# Side-chain changes in an antibody Fv against HypA/HybF

The target is the hydrogenase nickel incorporation protein HypA/HybF from Bacteroidota.

Target sequence: MIVKCKNCLPKEGIDIPDFAIAEKSKLMALTVQSPLHSTKYIIDNFKLSHRDAKYIVTHINKIYGQCNRCKFDHLDEEYMSCPECGALNFNWKTDNGGEI

Starting Fv, numbered sequentially along each chain: VH: QVQLVESGGGVVRPGRSLRLSCAASGFTFSSYEMNWVRQAPGKGLEWVAYISYSGSSKYYRDSVKGRFTISRDDSKNTLYLQMNSLRTEDTAVYYCARDRQLDPKTLVYSGPFDVWGLGTTVTVSS VL: DIVMTQSPLSLSVTPGEPASISCRSSQSLVDGNGFVDVDWYLQKPGHSPQLLIYLVSNRASGVPDRFSGSGSGTEYTLKISRVEAEDVGVYYCMQDSYEPPTFGQGTKLEIK

The predicted pose of the binder on its target:
Amino acid sequence: MIVKCKNCLPKEGIDIPDFAIAEKSKLMALTVQSPLHSTKYIIDNFKLSHRDAKYIVTHINKIYGQCNRCKFDHLDEEYMSCPECGALNFNWKTDNGGEI
Amino acid sequence: QVQLVESGGGVVRPGRSLRLSCAASGFTFSSYEMNWVRQAPGKGLEWVAYISYSGSSKYYRDSVKGRFTISRDDSKNTLYLQMNSLRTEDTAVYYCARDRQLDPKTLVYSGPFDVWGLGTTVTVSS
Amino acid sequence: DIVMTQSPLSLSVTPGEPASISCRSSQSLVDGNGFVDVDWYLQKPGHSPQLLIYLVSNRASGVPDRFSGSGSGTEYTLKISRVEAEDVGVYYCMQDSYEPPTFGQGTKLEIK
């Protein structure tokens, strides 16, 4: 799927995998541990370039609804721009046995 | 022993083309993503372009997009920058630089642009 | 593009004295996951740049321990605890938290 970040290069966006719920949960958990762990996972399991993987990881939210860039906390869709700062947020809804 | 050497710079008039080459030695070139970075006379450093391991992903700064093309030939351990429709603001020393790696055992990044070439000078003047 | 602003733009230091160079970003370089990528380079006269510090505070291989990096948010600092004659050149900060990588304008360090 194509995702676009208006403040990022490339301006056309990048094509990312259509991640399954289990993959979203895995990537969020790895990113909480370290963004580098999720970057490595993407490179190894999806064969993406390092910079494409980094583009993905920088837009993963630690917590559903909370912007990855600013303090806005009412995000209610996946792959949306924050209404306060304009940052792209993947904002994945996942179930990992309780809470992420 | 790790080395990058640029060539192909020169003096040209606006609207002309040049092709820069960057010869790599002392490391496994195909394992590294690569970049071009330039420095205008008396000015600072400016990133220009990026290419992934396979060459399938390329990023350009806005001011060169559509005019410059980054490419690589791993069989020759060589990075290229094709520069078309050159402008006076493209006047700079052009460096190639290798990108960081993620250590597979420790999951720690190496530093970005940890090895730079010697630079090749491009002068665009009317 | 994120603008990196260095200060001072030049400094003159007596050998053995400390030096400090700051770099300020036009926006926070720390994302919601805590990732930050600020790097420092030295370009000695007549040479290409060399990596000194990566990921804010890690010294590159072969870099003396008199060099240290720190910072968070929008403010980042390179410190040299005791300046030596070989430290002369232009210092650049770079951010690679967000695409594209962007450099500060440089700080020229000279010996008094």

Every structure and binding outcome here comes from computation, and none has been measured in an experiment.

## Heavy-chain CDR-H2

Under heavy-chain Y50W, predicted binding to the target is worse than for the starting design. Y50 hydrogen-bonds to target S49 and rests against target R51. With tryptophan, the model cannot place the binder reliably. The larger double ring may not fit beside the arginine.

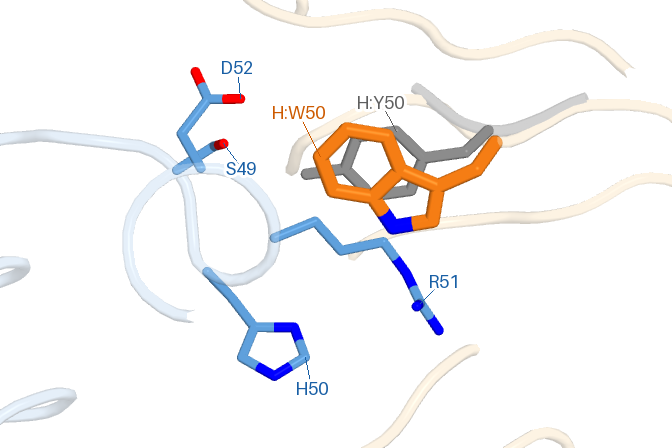
Heavy-chain Y50W, laid onto the earlier pose, with the old side chain gray, the new one orange, and target S49, H50, R51 and D52 blue. These views use one predicted model apiece and draw its polar contacts as dashes; only those that persist from model to model count as bonds in the text.

If the binder takes on heavy-chain S57I, its engagement with the target is predicted to be impaired. The serine hydrogen-bonds to target D52, and the candidate yields no dependable complex. Isoleucine has no hydroxyl and would put a branched hydrocarbon beside a carboxylate, a plausible source of the loss.

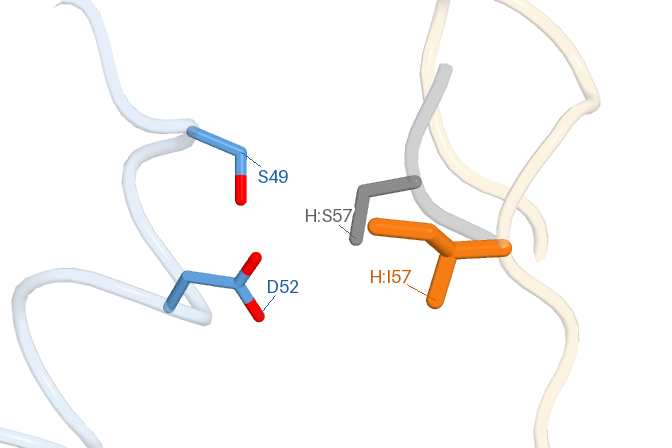
Heavy-chain S57I with target S49 and D52.

## CDR-L1 and CDR-H1

Light-chain G32D — predicted call: no real difference. The glycine backbone hydrogen-bonds to target K62 and N68, whereas aspartate forms a salt bridge with target R69. Light-chain S97 gains a backbone hydrogen bond to target K54, but light-chain D96 loses its salt bridge to that lysine, and light-chain N33 leaves target T31. Gains and losses seem to cancel, and the change is not kept.

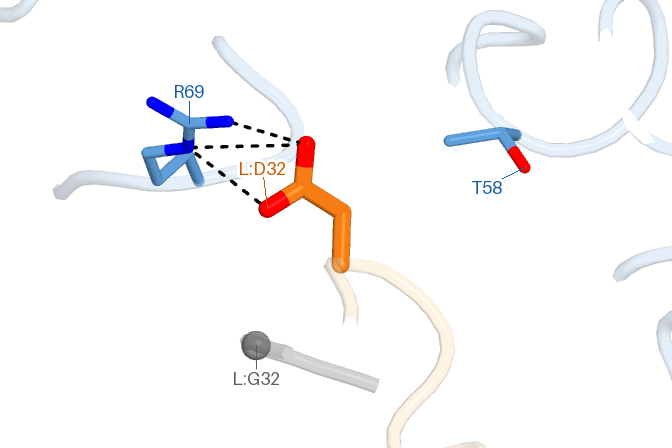
Light-chain G32D with target T58 and R69, the old binder laid onto the new pose.

With heavy-chain E33R, the binder is expected to bind far less tightly. E33, in CDR-H1, lies against target H50 and hydrogen-bonds to both its backbone and its side chain. The candidate's placement is uncertain. Arginine probably fails because it cannot accept hydrogen bonds as glutamate does, and it brings positive charge toward target R51.

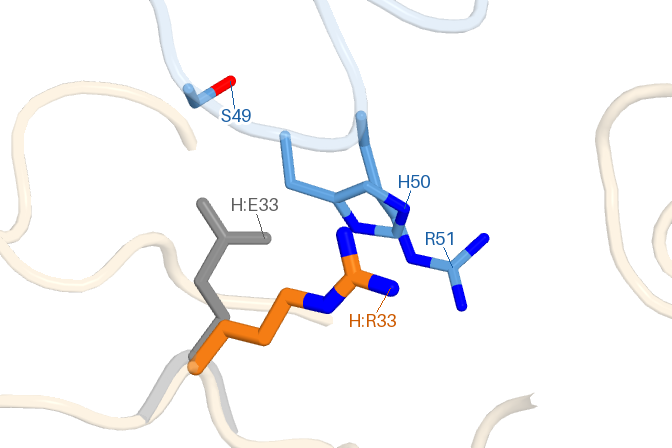
Heavy-chain E33R, laid onto the earlier pose, with target S49, H50 and R51.

Variant light-chain D31H, modelled against the target: a large gain in affinity. The aspartate in CDR-L1 only grazes target T58 and N68, while histidine settles against T58. Around it, light-chain G32 and N33 add backbone hydrogen bonds to target N68, and light-chain F35 reaches target T58. Replacing a poorly used charge with a side chain that packs appears to seat the whole loop better. This candidate becomes the running best.

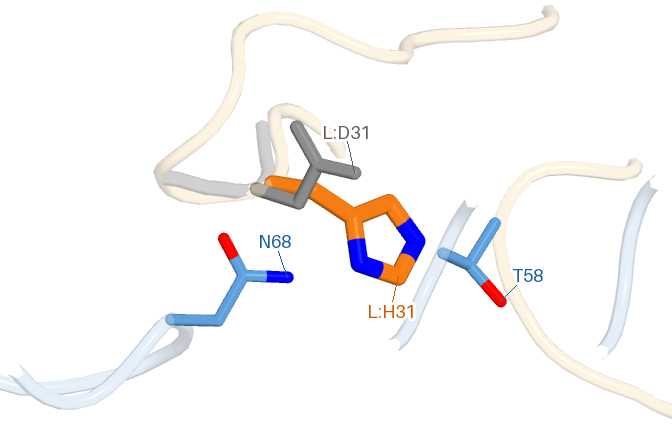
Light-chain D31H with target T58 and N68.

## The light-chain loops CDR-L1 and CDR-L3

The light-chain N33D variant is predicted to bind far less avidly than the running best. N33 touches target T31, hydrogen-bonds to the backbone of target V57 and I60, and uses its own backbone to bond with target N68. Aspartate gives no trustworthy binding geometry. It has nearly the same shape but lacks the amide NH2, so the likely problem is a negative charge facing backbone carbonyls that need a donor.

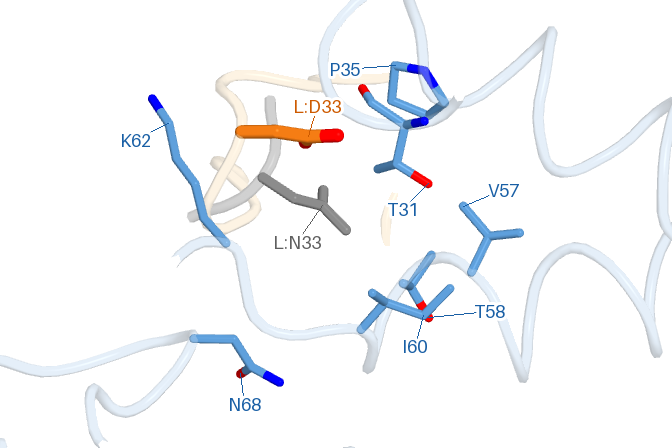
Light-chain N33D with target T31, V57, I60 and N68.

Under light-chain S97R, computed binding is far worse. This CDR-L3 serine only brushes target K54, and arginine does little more, skimming target K54 and T58. Light-chain D37 gains a salt bridge to target K54, and light-chain F35 trades target T58 for L36. The backbone bonds to target N68 that arrived with light-chain D31H disappear. A bulky cation here seems to unseat the neighbouring CDR-L1.

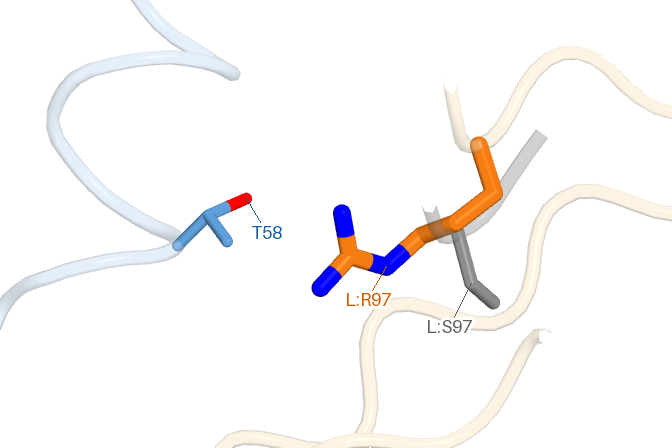
Light-chain S97R with target T58.

If the binder takes on light-chain F35Y, its engagement is expected to be enhanced. Both rings, in CDR-L1, lie against target P35, K54 and T58. Farther off, heavy-chain R100 gains a hydrogen bond to target H50, and heavy-chain L107 comes away from target K40. The new hydroxyl has no evident partner, so the local contacts do not explain the gain. F35Y joins D31H in the running best.

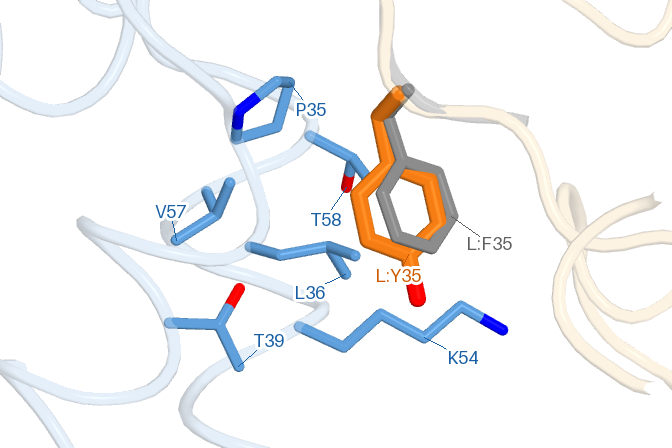
Light-chain F35Y with target P35, K54 and T58.

Light-chain N33Q — predicted call: far worse. Glutamine touches target T31 and K62 but makes none of asparagine's hydrogen bonds to target V57, I60 and N68. Light-chain L55 also loses target L36, while heavy-chain L107 picks up target H37 and K40. The extra methylene probably carries the amide past its backbone partners.

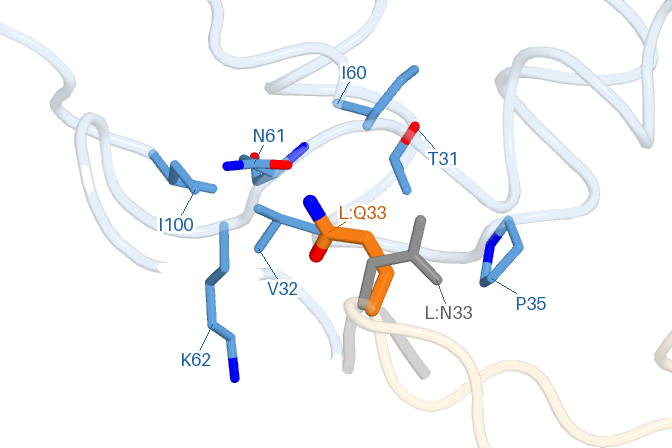
Light-chain N33Q with target T31, I60 and K62.

With light-chain E99D, the binder is expected to bind more tightly. The CDR-L3 glutamate contacts target L9 and forms a salt bridge with target R51. Aspartate keeps both and adds contact with target C8, a hydrogen bond to the target L9 backbone and a salt bridge with target K54, although light-chain P100 loses touch with L9. The shorter side chain seems to hold its charge where both basic residues can use it. The change is carried into the running best.

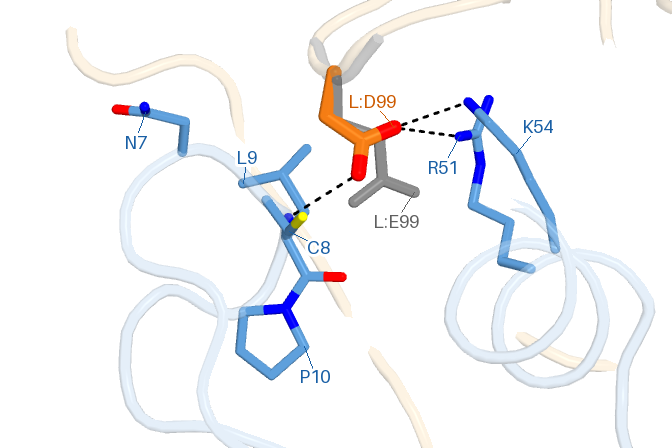
Light-chain E99D with target C8, L9, R51 and K54.

Variant light-chain Y35H, modelled against the target: a large loss in affinity. Histidine retains target P35 and T58 but no longer covers target K54. Heavy-chain Y53 also stops packing against target S49, as does light-chain L55 against target L36. Since phenylalanine and tyrosine both reach K54, the site appears to need a larger, more hydrophobic ring than imidazole.

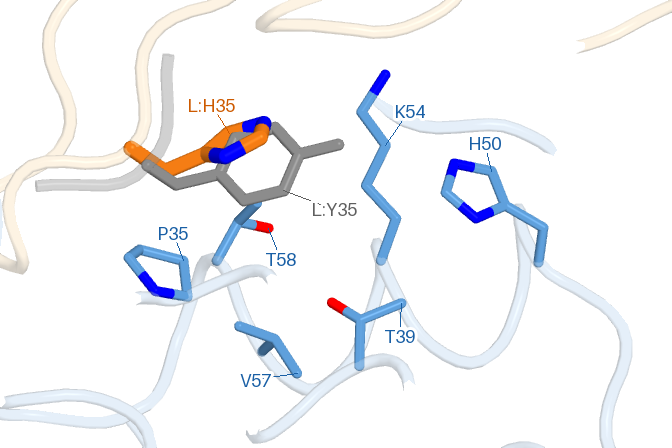
Light-chain Y35H with target P35, K54 and T58.

## CDR-H2 and the tip of CDR-L1

The heavy-chain Y50S variant is predicted to bind about as well as the running best. In that design Y50 still leans on target R51, though without its earlier bond to target S49. Serine scarcely reaches R51, and light-chain Y35 gains contact with target V57. Read with the tryptophan result, this suggests the position tolerates shrinking better than growing. Tyrosine stays.

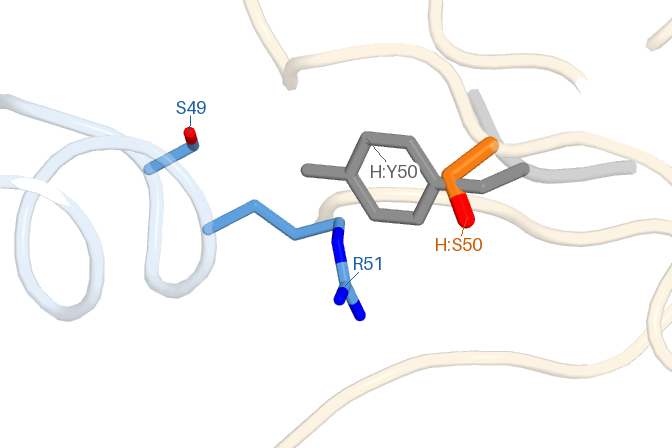
Heavy-chain Y50S with target S49 and R51.

Under light-chain N33D, now alongside light-chain F35Y/E99D, predicted binding is again far worse. Asparagine still bonds to target V57, I60 and N68, and with aspartate the model again settles on no reliable complex. Improvements elsewhere apparently cannot make up for this amide.

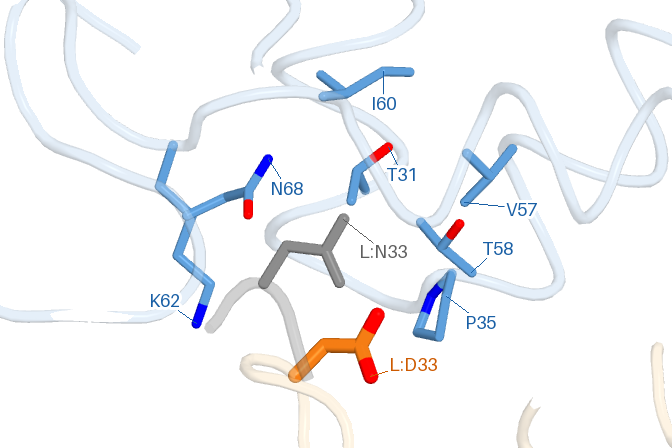
Light-chain N33D with target T31, V57, I60, K62 and N68.

If the binder takes on heavy-chain S54T, its engagement is expected to be preserved. Neither residue makes lasting contact with the target from this CDR-H2 position, so the added methyl group presumably has nothing to act on. The change is not kept.

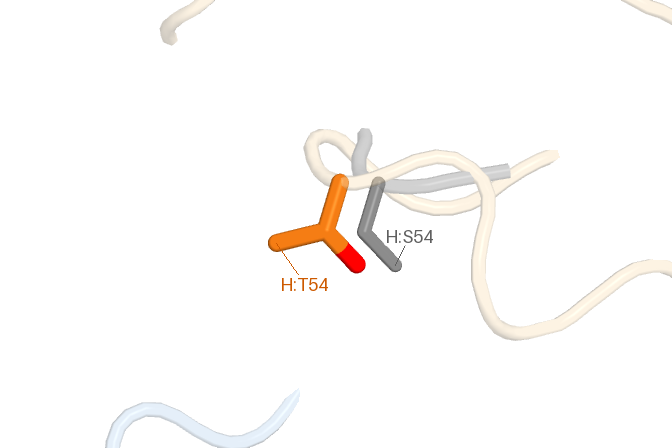
Heavy-chain S54T, with no target residue near enough to draw.

Light-chain G32K — predicted call: far worse. The glycine's backbone bonds to target N68 vanish, the binder shifts on the target, and lysine makes only glancing contact with target N96. Aspartate is tolerated here, so merely adding a side chain is an unlikely cause. Lysine's length, or its positive charge near target K62 and R69, fits better.

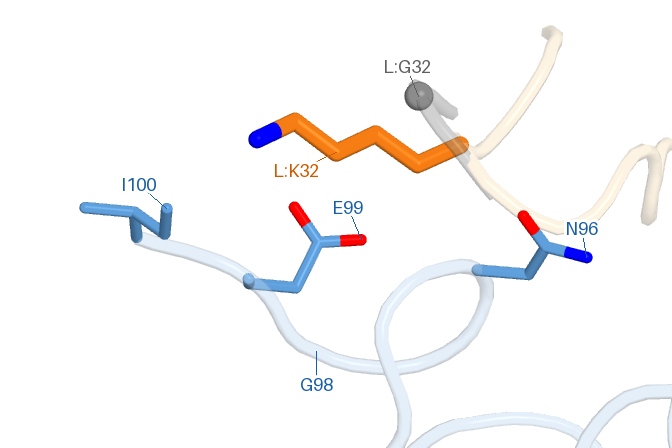
Light-chain G32K with target N96, G98, E99 and I100, the old binder laid onto the new pose.

With light-chain H31L, the binder is expected to bind about as tightly. Leucine keeps the contact with target T58 and extends to target R69, while light-chain N33 gains target K62. The earlier gain at this position therefore probably reflects packing or removal of the aspartate, more than anything peculiar to histidine. The running best retains H31.

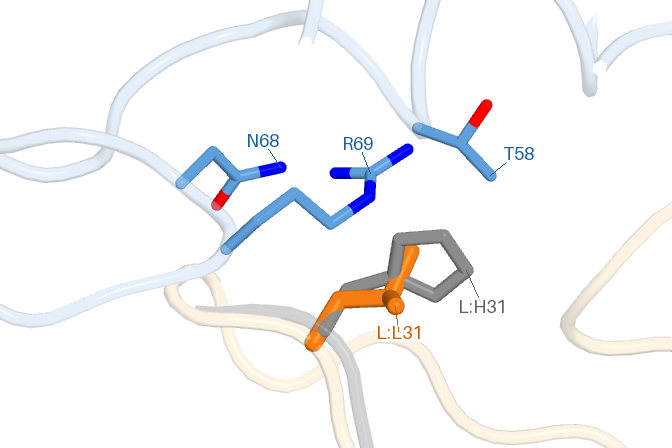
Light-chain H31L with target T58, N68 and R69.

## Heavy-chain CDR-H3

Variant heavy-chain R100A, modelled against the target: a loss in affinity. R100 lies against target H50 and hydrogen-bonds to it, but also sits near the like charge of target R51. Alanine removes that repulsion along with all stable contact. The hold on H50 appears to be worth more than the electrostatic cost, and arginine stays.

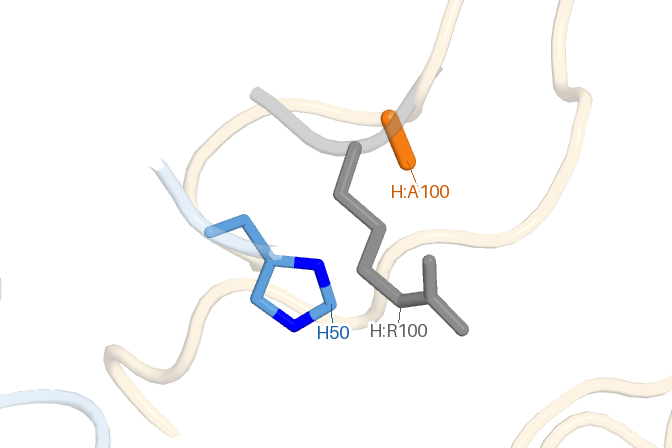
Heavy-chain R100A with target H50.

## The whole interface

The overall best design carries light-chain D31H/F35Y/E99D on an unchanged heavy chain. It is predicted to bind far better than the start, and its interface is modelled with confidence.

Final sequence: VH: QVQLVESGGGVVRPGRSLRLSCAASGFTFSSYEMNWVRQAPGKGLEWVAYISYSGSSKYYRDSVKGRFTISRDDSKNTLYLQMNSLRTEDTAVYYCARDRQLDPKTLVYSGPFDVWGLGTTVTVSS VL: DIVMTQSPLSLSVTPGEPASISCRSSQSLVHGNGYVDVDWYLQKPGHSPQLLIYLVSNRASGVPDRFSGSGSGTEYTLKISRVEAEDVGVYYCMQDSYDPPTFGQGTKLEIK

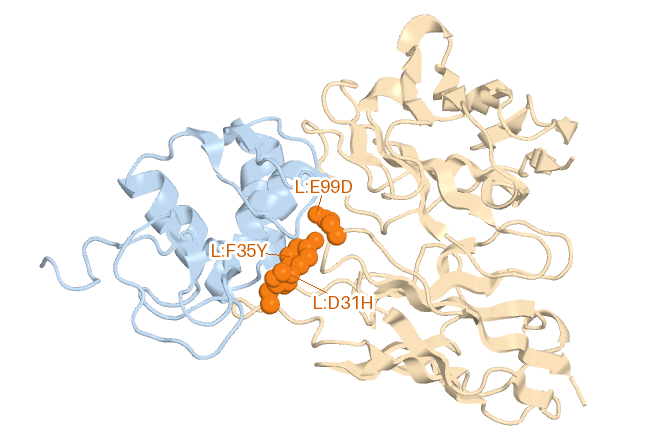
The final complex, with the target pale blue, the binder pale orange, and light-chain D31H/F35Y/E99D as orange spheres.

Against target R51 and K54, the predictions favor acidic partners: light-chain D96 and D99, with aspartate preferred to glutamate at 99. Around target H50, they favor keeping heavy-chain E33 and R100, which heavy-chain Y109 joins against that residue.

In light-chain CDR-L1, they favor a packing residue such as histidine or leucine at 31 against target T58, and tyrosine at 35 across target P35, K54 and T58. Light-chain 32 works as glycine and tolerates aspartate. Light-chain 33 calls for asparagine, whose donor group and length both seem to suit the backbone of target V57 and I60.

The predictions argue against new positive charge at heavy-chain 33 and light-chain 32 or 97, and against even close substitutes for light-chain N33. They also disfavor histidine at light-chain 35, tryptophan at heavy-chain 50 and isoleucine at heavy-chain 57, while leaving room for serine at heavy-chain 50 and threonine at heavy-chain 54.